# Reshaping a nanobody's loops against a bacterial thioesterase domain

How does a binder grip a surface where oily side chains, charged groups and exposed backbone lie side by side? The site on this bacterial thioesterase domain-containing protein poses that problem: burying nonpolar surface is generally favorable, but polar groups that lose their water need new partners.

Target sequence: MSGHAEIPAGFAPLQSGGPFIQHNGPLYLRHEGSTVQFGFRVEQRHVNPMNNLHGGMMASFCDMLLPLSVHRKSSEVANRFLPTISLQIDYLAPAPLGAWVQGEAEPLRVTRSLVFAQGLVTADGVPCARVSGVFKIGPAVPPAAVE

Starting nanobody: QVQLQESGGGLVQAGGSLRLSCAASGRTKKIFFMGWYRQAPGKEREFVATIDDSGYTDYADSVKGRFTISRDNAKNTVYLQMNSLKPEDTAVYYCAAATWWSWLLNVRSPSDYEYWGQGTQVTVSS

Structure prediction before any mutation:
């Protein structure tokens, strides 16, 4: 039986994101108008014993989705490290093996020291998680380059 | 939107120099990165150099030490000084720009740049 479908048109691999995401990815991004979408294909290494996306991998995805979407939408923090203070996830539906998981997010408030953001995640177009997060505004970080 | 216009391409003998320019125009947001890519016939578009609004630069290994990227933020213009040119440098050179950036993105990946110029031909004869 064929293992999975190709990635949707316009998505390209995120080639950075640090060693954790490099190990547990690949994650993908696609620019769309004034926003950006992030996604990944659920593979065997991502699943729980019931062959659905592990909640920990969903959390790892959401922990990238929110800061990257904030970087897209708020120029004042675009190059800042955004360490996670809080990440709250409502798991709405399973994402089965082979599903395309995709998310969008937005900042709700940017203060002097904190960012509040929220997002929605779908699996093959069906909502599977909603997420909110609080992030500290950390130091400026040089751009990543991957050889 | 942002519009990019390259200039400065042409024919040059091996060992020679050229200077490319790329001016950004339109209803321009702050441009974080401007860079250069090139595509030889039958090959994939490849990274050459990029520069951000603060002066951070990155270069492909094949051009390091020969090419210098620079930027005039007031004019929204990026330059590529190409010295010691080789026939292998023959390609269409494209300017690229990103109006947002994240340190989590890869500055060498063409898919992370939102806007592209039409390209300018550089031909290096032996």
């Amino acid at each position: 039986m064929s293992g999975h479908a190709e990635i949707p048109a316009g998505f390209a691999p995120l080639q950075s994101g640090g060693p954790f995401i490099q190990h547990n990815g690949p994650l993908y991004l696609r620019h769309e108008g004034s926003t950006v979408q992030f996604g990944f294909r659920v593979e065997q290494r991502h699943v729980n014993p019931m062959n659905n996306l592990h909640g920990g991998m969903m959390a790892s995805f959401c922990d990238m989705l929110l800061p990257l979407s904030v970087h897209r939408k708020s120029s004042e923090v675009a190059n800042r490290f955004l360490p996670t203070i809080s990440l709250q996830i409502d798991y709405l539906a399973p994402a089965p093996l082979g599903a395309w998981v995709q998310g969008e997010a937005e900042p709700l408030r940017v203060t002097r020291s904190l960012v509040f953001a929220q997002g929605l995640v779908t699996a093959d177009g069906v909502p599977c998680a909603r997420v909110s997060g609080v992030f500290k505004i950390g130091p400026a970080v040089p751009p990543a380059a991957v050889e | 939107q942002v519009q990019l216009q390259e200039s400065g391409g042409g024919l040059v003998q091996a060992g020679g120099s050229l200077r490319l320019s790329c001016a950004a125009s339109g209803r321009t947001k702050k441009i974080f990165f401007m860079g250069w890519y090139r595509q030889a016939p039958g090959k994939e578009r490849e990274f050459v150099a990029t520069i951000d609004d603060s002066g951070y630069t990155d270069y492909a290994d094949s051009v390091k030490g020969r090419f210098t990227i620079s930027r005039d933020n007031a004019k929204n213009t990026v330059y590529l000084q190409m010295n010691s040119l080789k026939p292998e440098d023959t390609a269409v050179y494209y300017c690229a720009a990103a109006t947002w950036w994240s340190w989590l993105l890869n500055v060498r990946s063409p898919s992370d740049y939102e806007y592209w110029g039409q390209g300018t031909q550089v031909t290096v004869s032996s």

All structures and binding effects described here are computed, and none is measured. Each design modifies the current lead, the best design so far, and is compared with it. Substitutions fall in the nanobody's binding loops, CDR1, CDR2 and CDR3, and residues belong to the nanobody unless marked as the target's.

## Design 1: S102F and W103I

These substitutions make neighboring CDR3 positions purely nonpolar. The starting nanobody cannot be placed reliably on the target, so its contacts are unknown. Predicted binding is reduced, and the variant offers no dependable contacts to explain why.

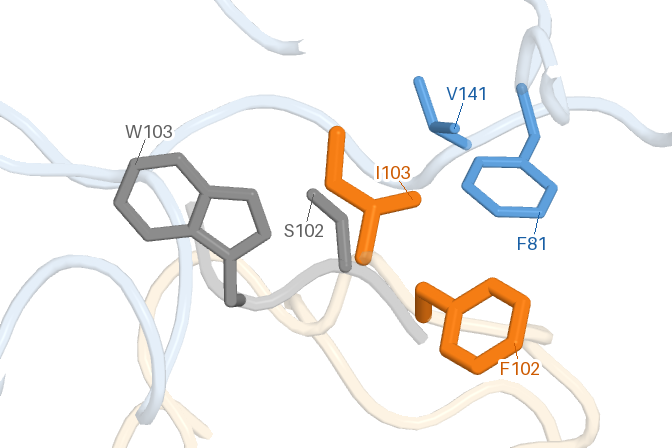
S102F and W103I near target F81 and V141, with the old binder overlaid on the new pose, old side chains gray, new ones orange and target residues blue. These views use one predicted model apiece and draw its polar contacts as dashes; the text goes by what most predictions agree on, which may be fewer bonds.

## Design 2: W100I and S109E

CDR3 trades a tryptophan for a branched side chain and a serine for an acid. The modelled interaction gets weaker, and the pose remains uncertain.

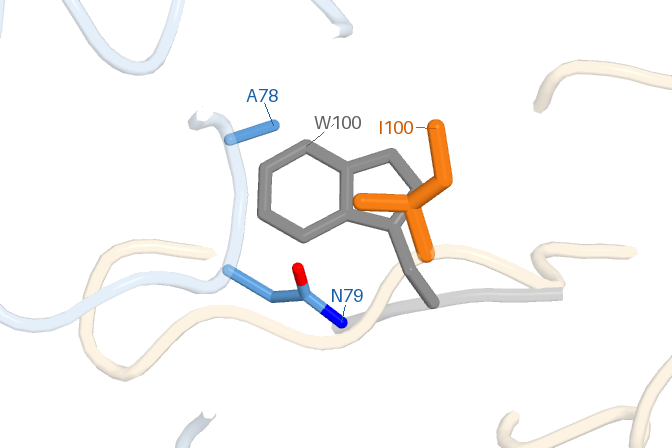
An overlay of W100I beside target A78 and N79.

## Design 3: W100F and L105Y

Position 100 keeps a smaller aromatic ring, while position 105 gains one. The pair is expected to hurt binding, though neither substitution can be blamed alone.

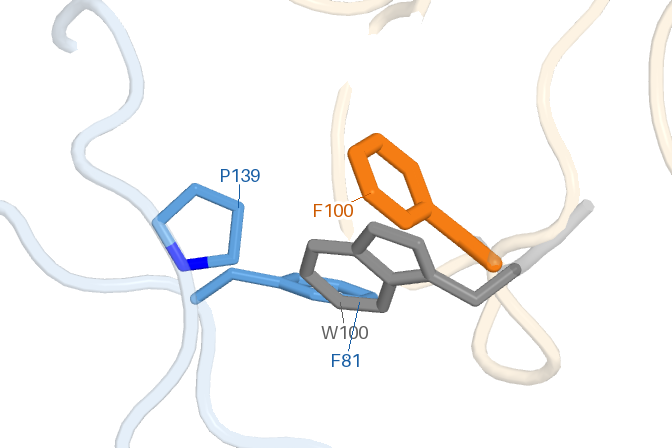
An overlay of W100F near target F81 and P139.

## Design 4: W100P and L105D

Proline restricts the CDR3 backbone, and aspartate puts a charge in place of leucine. Predicted affinity is lower, again without a reliable pose.

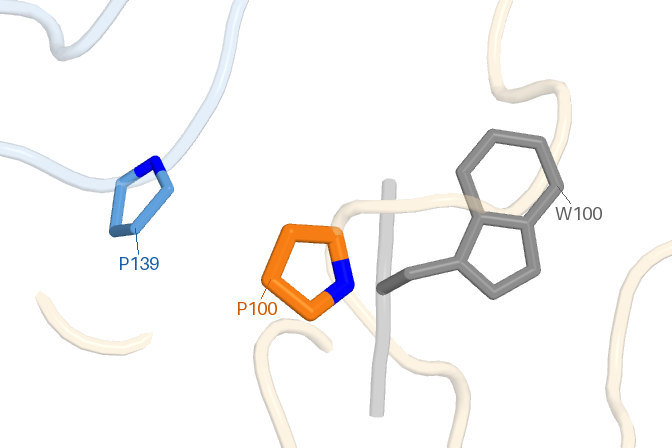
An overlay of W100P next to target P139.

## Design 5: W100E

Here the tryptophan alone changes, to a negatively charged glutamate. This is predicted to destabilize the complex. With no settled pose, either the added charge or the missing ring could be responsible.

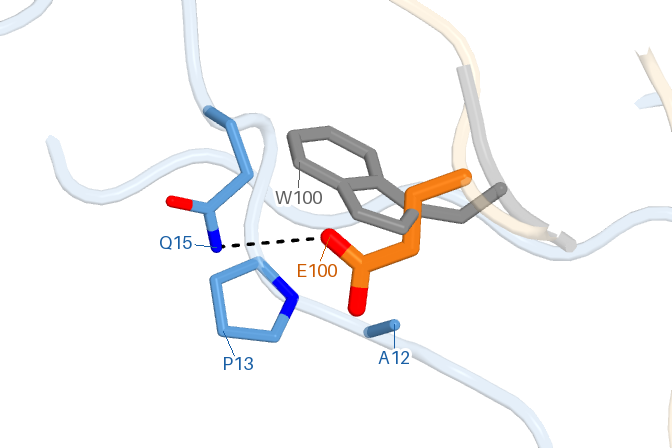
An overlay of W100E with target A12, P13 and Q15.

## Design 6: W100Q

Glutamine resembles glutamate in size but is neutral. Predicted binding is reduced here too. The pose is still unresolved, but the two results suggest that losing tryptophan's broad ring matters, whatever the charge.

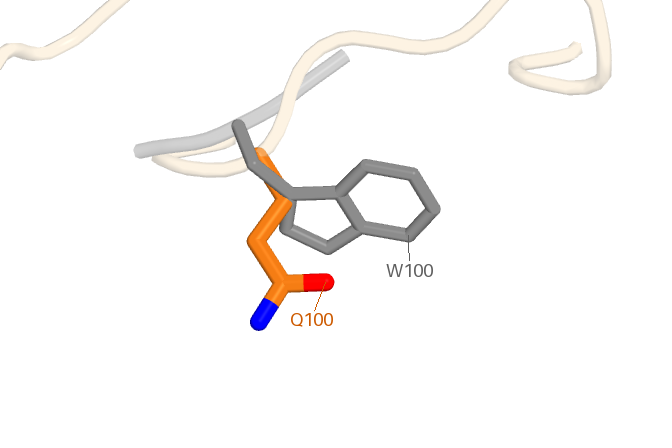
An overlay of W100Q, with no target residue near enough to draw.

## Design 7: D52S and N106L

CDR2 loses an acid, and CDR3 exchanges an amide for leucine. The modelled interaction weakens, with no trustworthy contacts to interpret. The starting nanobody remains the current lead.

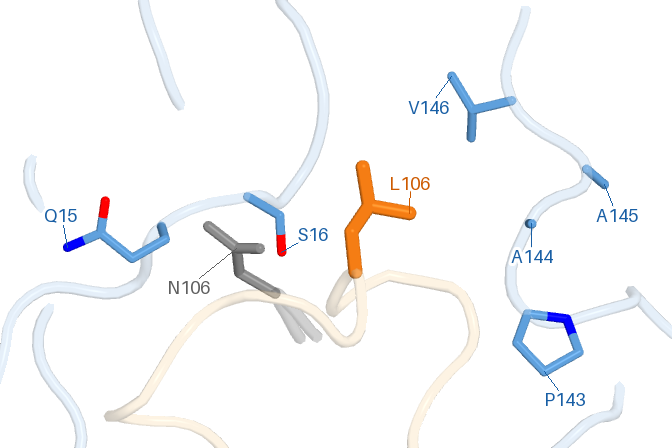
N106L among target Q15, S16 and P143 to V146.

## Design 8: F32Y, W103Y and S111A

Tyrosines replace aromatic residues in CDR1 and CDR3, and a CDR3 serine loses its hydroxyl. Predicted binding is improved, and this design becomes the current lead.

A defined pose now emerges. Y103 nestles against target H71, R80, F81 and V141, while Y32 grazes target S75 and A78. A111 rests on target A12 and hydrogen-bonds through its backbone to target H31. Tyrosine, a ring with a polar tip, plausibly suits the mixed surroundings of position 103, but the three substitutions share the credit.

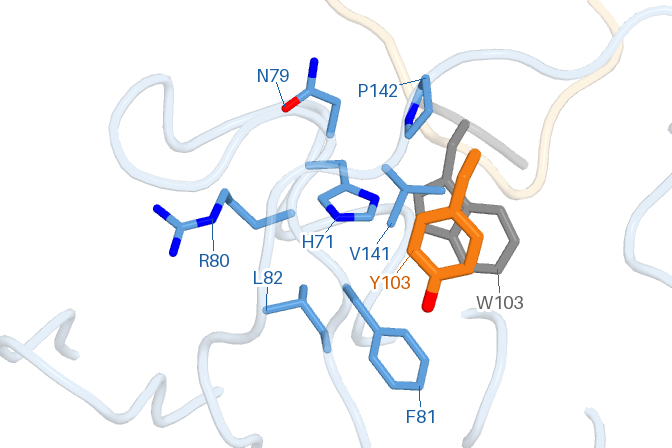
W103Y among target H71, N79 to L82, V141 and P142.

## Design 9: D52N, Y56L and D112P

In CDR2, Y56 lies against target P143, which D52 only brushes. In CDR3, D112 lightly contacts target L14, L29 and H31. Predicted affinity is much lower, and the pose becomes uncertain. Aromatic rings stack well on proline, so losing Y56 may be costly, although P112 could also distort CDR3.

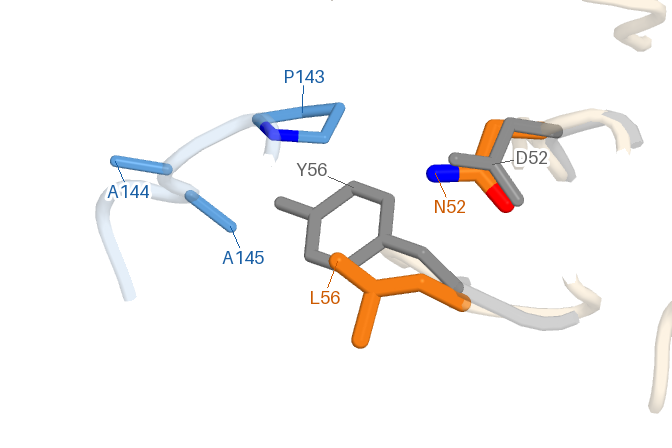
Y56L and D52N overlaid on the earlier pose, beside target P143, A144 and A145.

## Design 10: L104Y and D112V

In CDR3, L104 sits on a nonpolar helical patch, target M64, P67 and L68, and shares a backbone hydrogen bond with target G17. D112 makes only glancing contacts. The modelled interaction gets stronger, and both substitutions carry forward.

Y104 covers the same patch and reaches target I21, though the backbone bond disappears. V112 just grazes target H31. Elsewhere, W100 gains contact with target L29, and W101 with target V141 and P143. Wider nonpolar burial or removal of the charge could explain the gain.

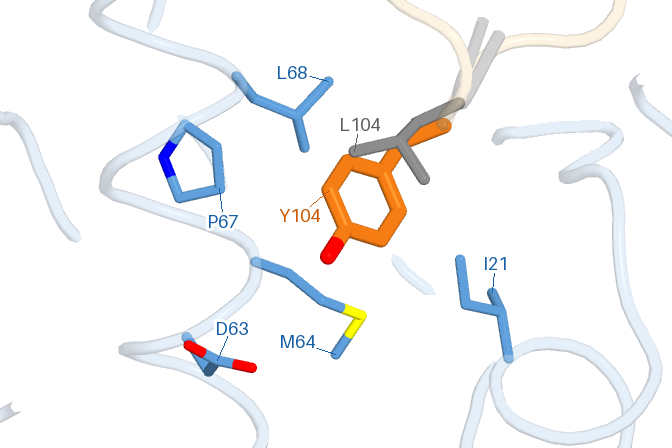
L104Y against target I21, D63, M64, P67 and L68.

## Design 11: T28I

T28, in CDR1, has no persistent contact with the target. Predicted binding is essentially unchanged, so the current lead keeps threonine. Isoleucine finds no partner either, which probably explains the indifference. Elsewhere, Y104 loses target I21, while K29 escapes the like charge of target R72.

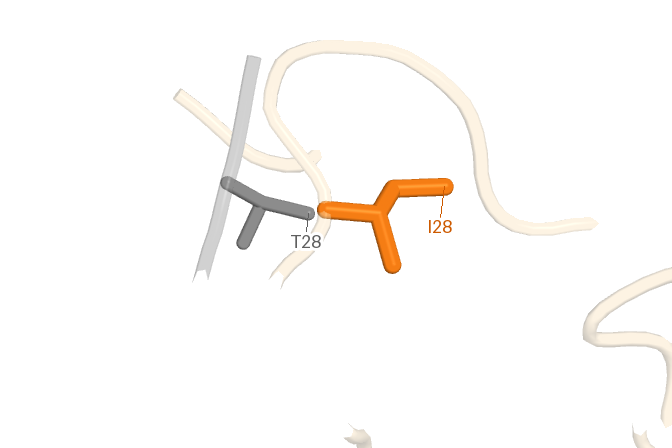
T28I, with no target residue near enough to draw.

## Design 12: Y104L and V107Y

Y104, on target I21 and the helical patch, reverts to leucine. V107, which skims target P143, becomes tyrosine. Together they are predicted to stabilize the complex, and the current lead takes both.

L104 recovers its bond to target G17, while Y107 makes no lasting contact. The backbones of W101 and Y103 now hydrogen-bond to target N79, and W100 reaches target F38, although F33, W101 and L105 each lose some packing. CDR3 may be settling into a better fit. The result also cautions against crediting the earlier gain to Y104 alone.

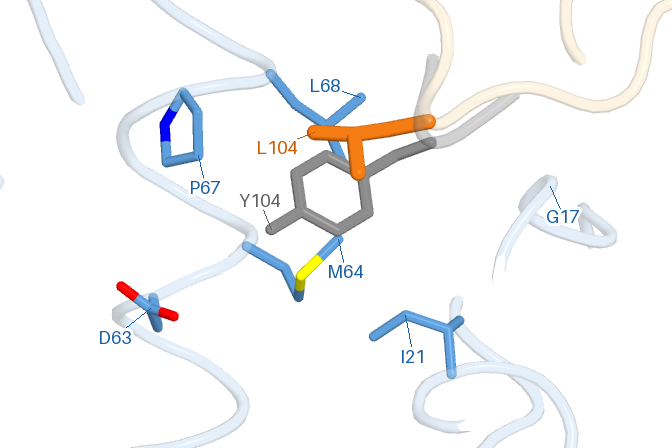
Y104L with target G17, I21, M64, P67 and L68.

## Design 13: Y32H and E114Y

Y32 leans on target A78. E114, in CDR3, contacts target H31 and forms a salt bridge with target R72. Predicted binding is sharply reduced, and no reliable pose remains. Tyrosine cannot replace that charge pairing, but the change at position 32 may contribute as well.

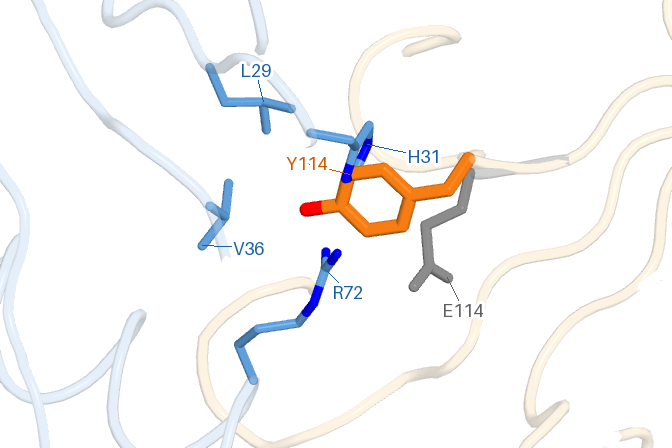
E114Y overlaid on the earlier pose, near target L29, H31, V36 and R72.

## Design 14: S109N

In CDR3, S109 hydrogen-bonds to the backbone of target P13. Asparagine is expected to help binding and joins the current lead.

N109 bonds to the backbone of both target P13 and L14 and lies against target Q15. The L104 backbone also gains a bond to target S16. An amide reaches farther than a hydroxyl and has separate donor and acceptor groups, which likely suits this exposed loop.

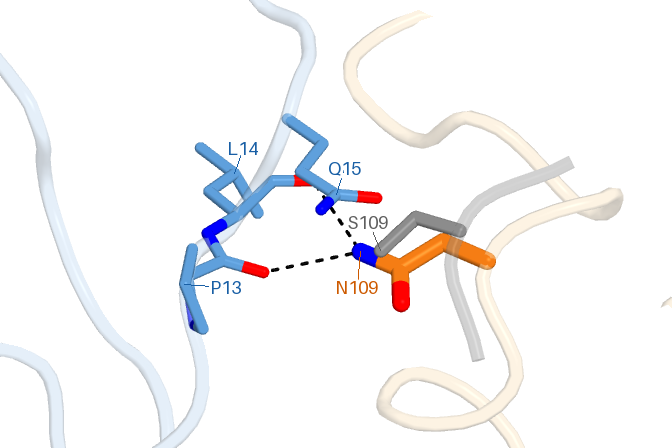
S109N alongside target P13, L14 and Q15.

## Design 15: F33Y and W101A

F33, in CDR1, has no stable target contact. W101 presses against target N79 and P143 and pairs its backbone with that of target N79. Predicted affinity is higher, and both substitutions are kept.

A101 preserves the backbone bond, Y33 brushes target P143, and W100 picks up target L29 and L68. Trimming one tryptophan may let its neighbor seat more fully, though that effect cannot be separated from F33Y.

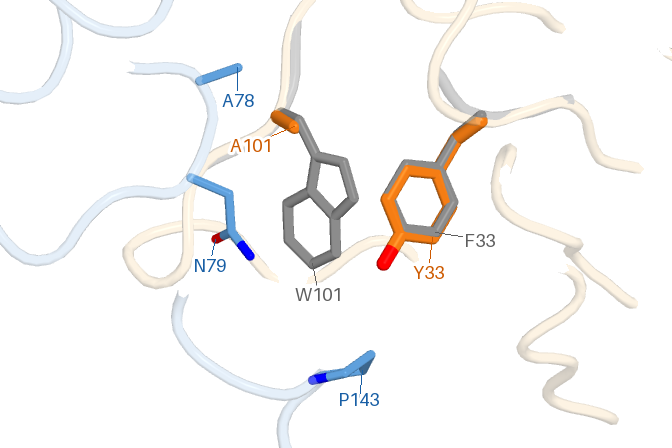
W101A and F33Y near target A78, N79 and P143.

## Design 16: Y32G

Glycine removes the CDR1 ring that rests on target A78. The modelled interaction gets far weaker, and the pose loses definition. So large an effect from a modest contact suggests that the ring also supports the loops, or that glycine makes CDR1 too flexible.

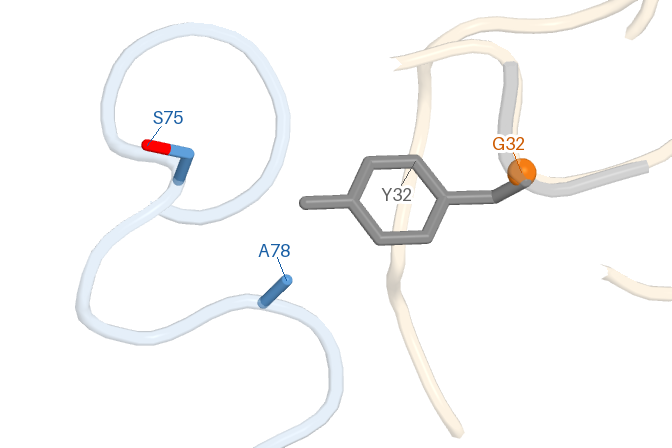
Y32G overlaid on the earlier pose, beside target S75 and A78.

## Design 17: A101S and N109I

A101 meets target N79 through its backbone, while N109 engages target P13 to Q15. The substitutions are predicted to destabilize the complex greatly, leaving its arrangement uncertain. Isoleucine's side chain cannot hydrogen-bond as serine and asparagine do at position 109. That is a likely cause, although A101S is not tested alone.

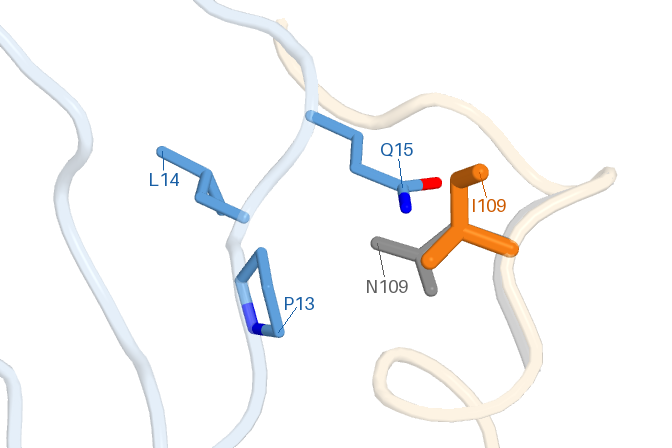
N109I overlaid on the earlier pose, with target P13, L14 and Q15.

## Design 18: Y56M and S102H

Y56 covers target P143, and S102 sits against target H71 and hydrogen-bonds to it. Predicted affinity is far lower, with no dependable pose, so the current lead stands. Histidine may crowd a space that fits serine, and methionine lacks a flat face for the proline.

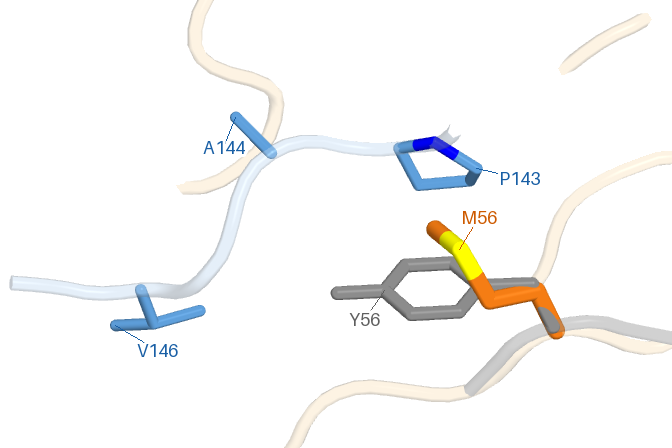
Y56M overlaid on the earlier pose, near target P143, A144 and V146.

## What this target wants from a binder

Design 15 is the best overall, with predicted binding greatly improved over the start. It carries F32Y, F33Y, W101A, W103Y, V107Y, S109N, S111A and D112V.

Final nanobody: QVQLQESGGGLVQAGGSLRLSCAASGRTKKIYYMGWYRQAPGKEREFVATIDDSGYTDYADSVKGRFTISRDNAKNTVYLQMNSLKPEDTAVYYCAAATWASYLLNYRNPAVYEYWGQGTQVTVSS

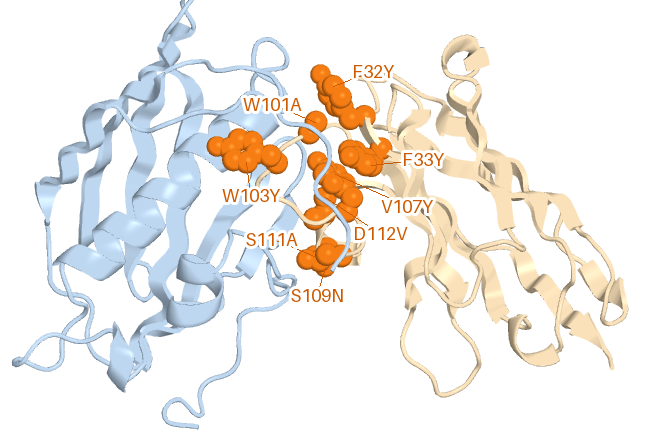
The final complex, with the target pale blue, the nanobody pale orange and side chains that differ from the start as orange spheres.

The predictions favor an interface carried by CDR3, with large side chains at its core. W100 spans target L29, H31, V36, F38, L68, H71 and R72. Y103 lies against target H71, R80, F81 and V141 and bonds to the backbone of target L82. Position 104 covers the nonpolar helical patch, with leucine in the best design and tyrosine also tolerated.

Around that core, they favor well-matched polar groups: a small serine at 102 for target H71, asparagine at 109 for the backbone of target P13 and L14, and glutamate at 114 for target R72. Alanine suffices at 101 and 111, where the backbone does the bonding. Tyrosines at 32 and 56 add packing on target A78 and P143.

The clearest evidence, from single substitutions, supports keeping W100 and Y32 and choosing N109. Combined substitutions argue more tentatively against removing the ring at 56, enlarging position 102 or losing the charge at 114. Extra hydrophobic bulk is not expected to help where it displaces a hydrogen bond or salt bridge made by a side chain.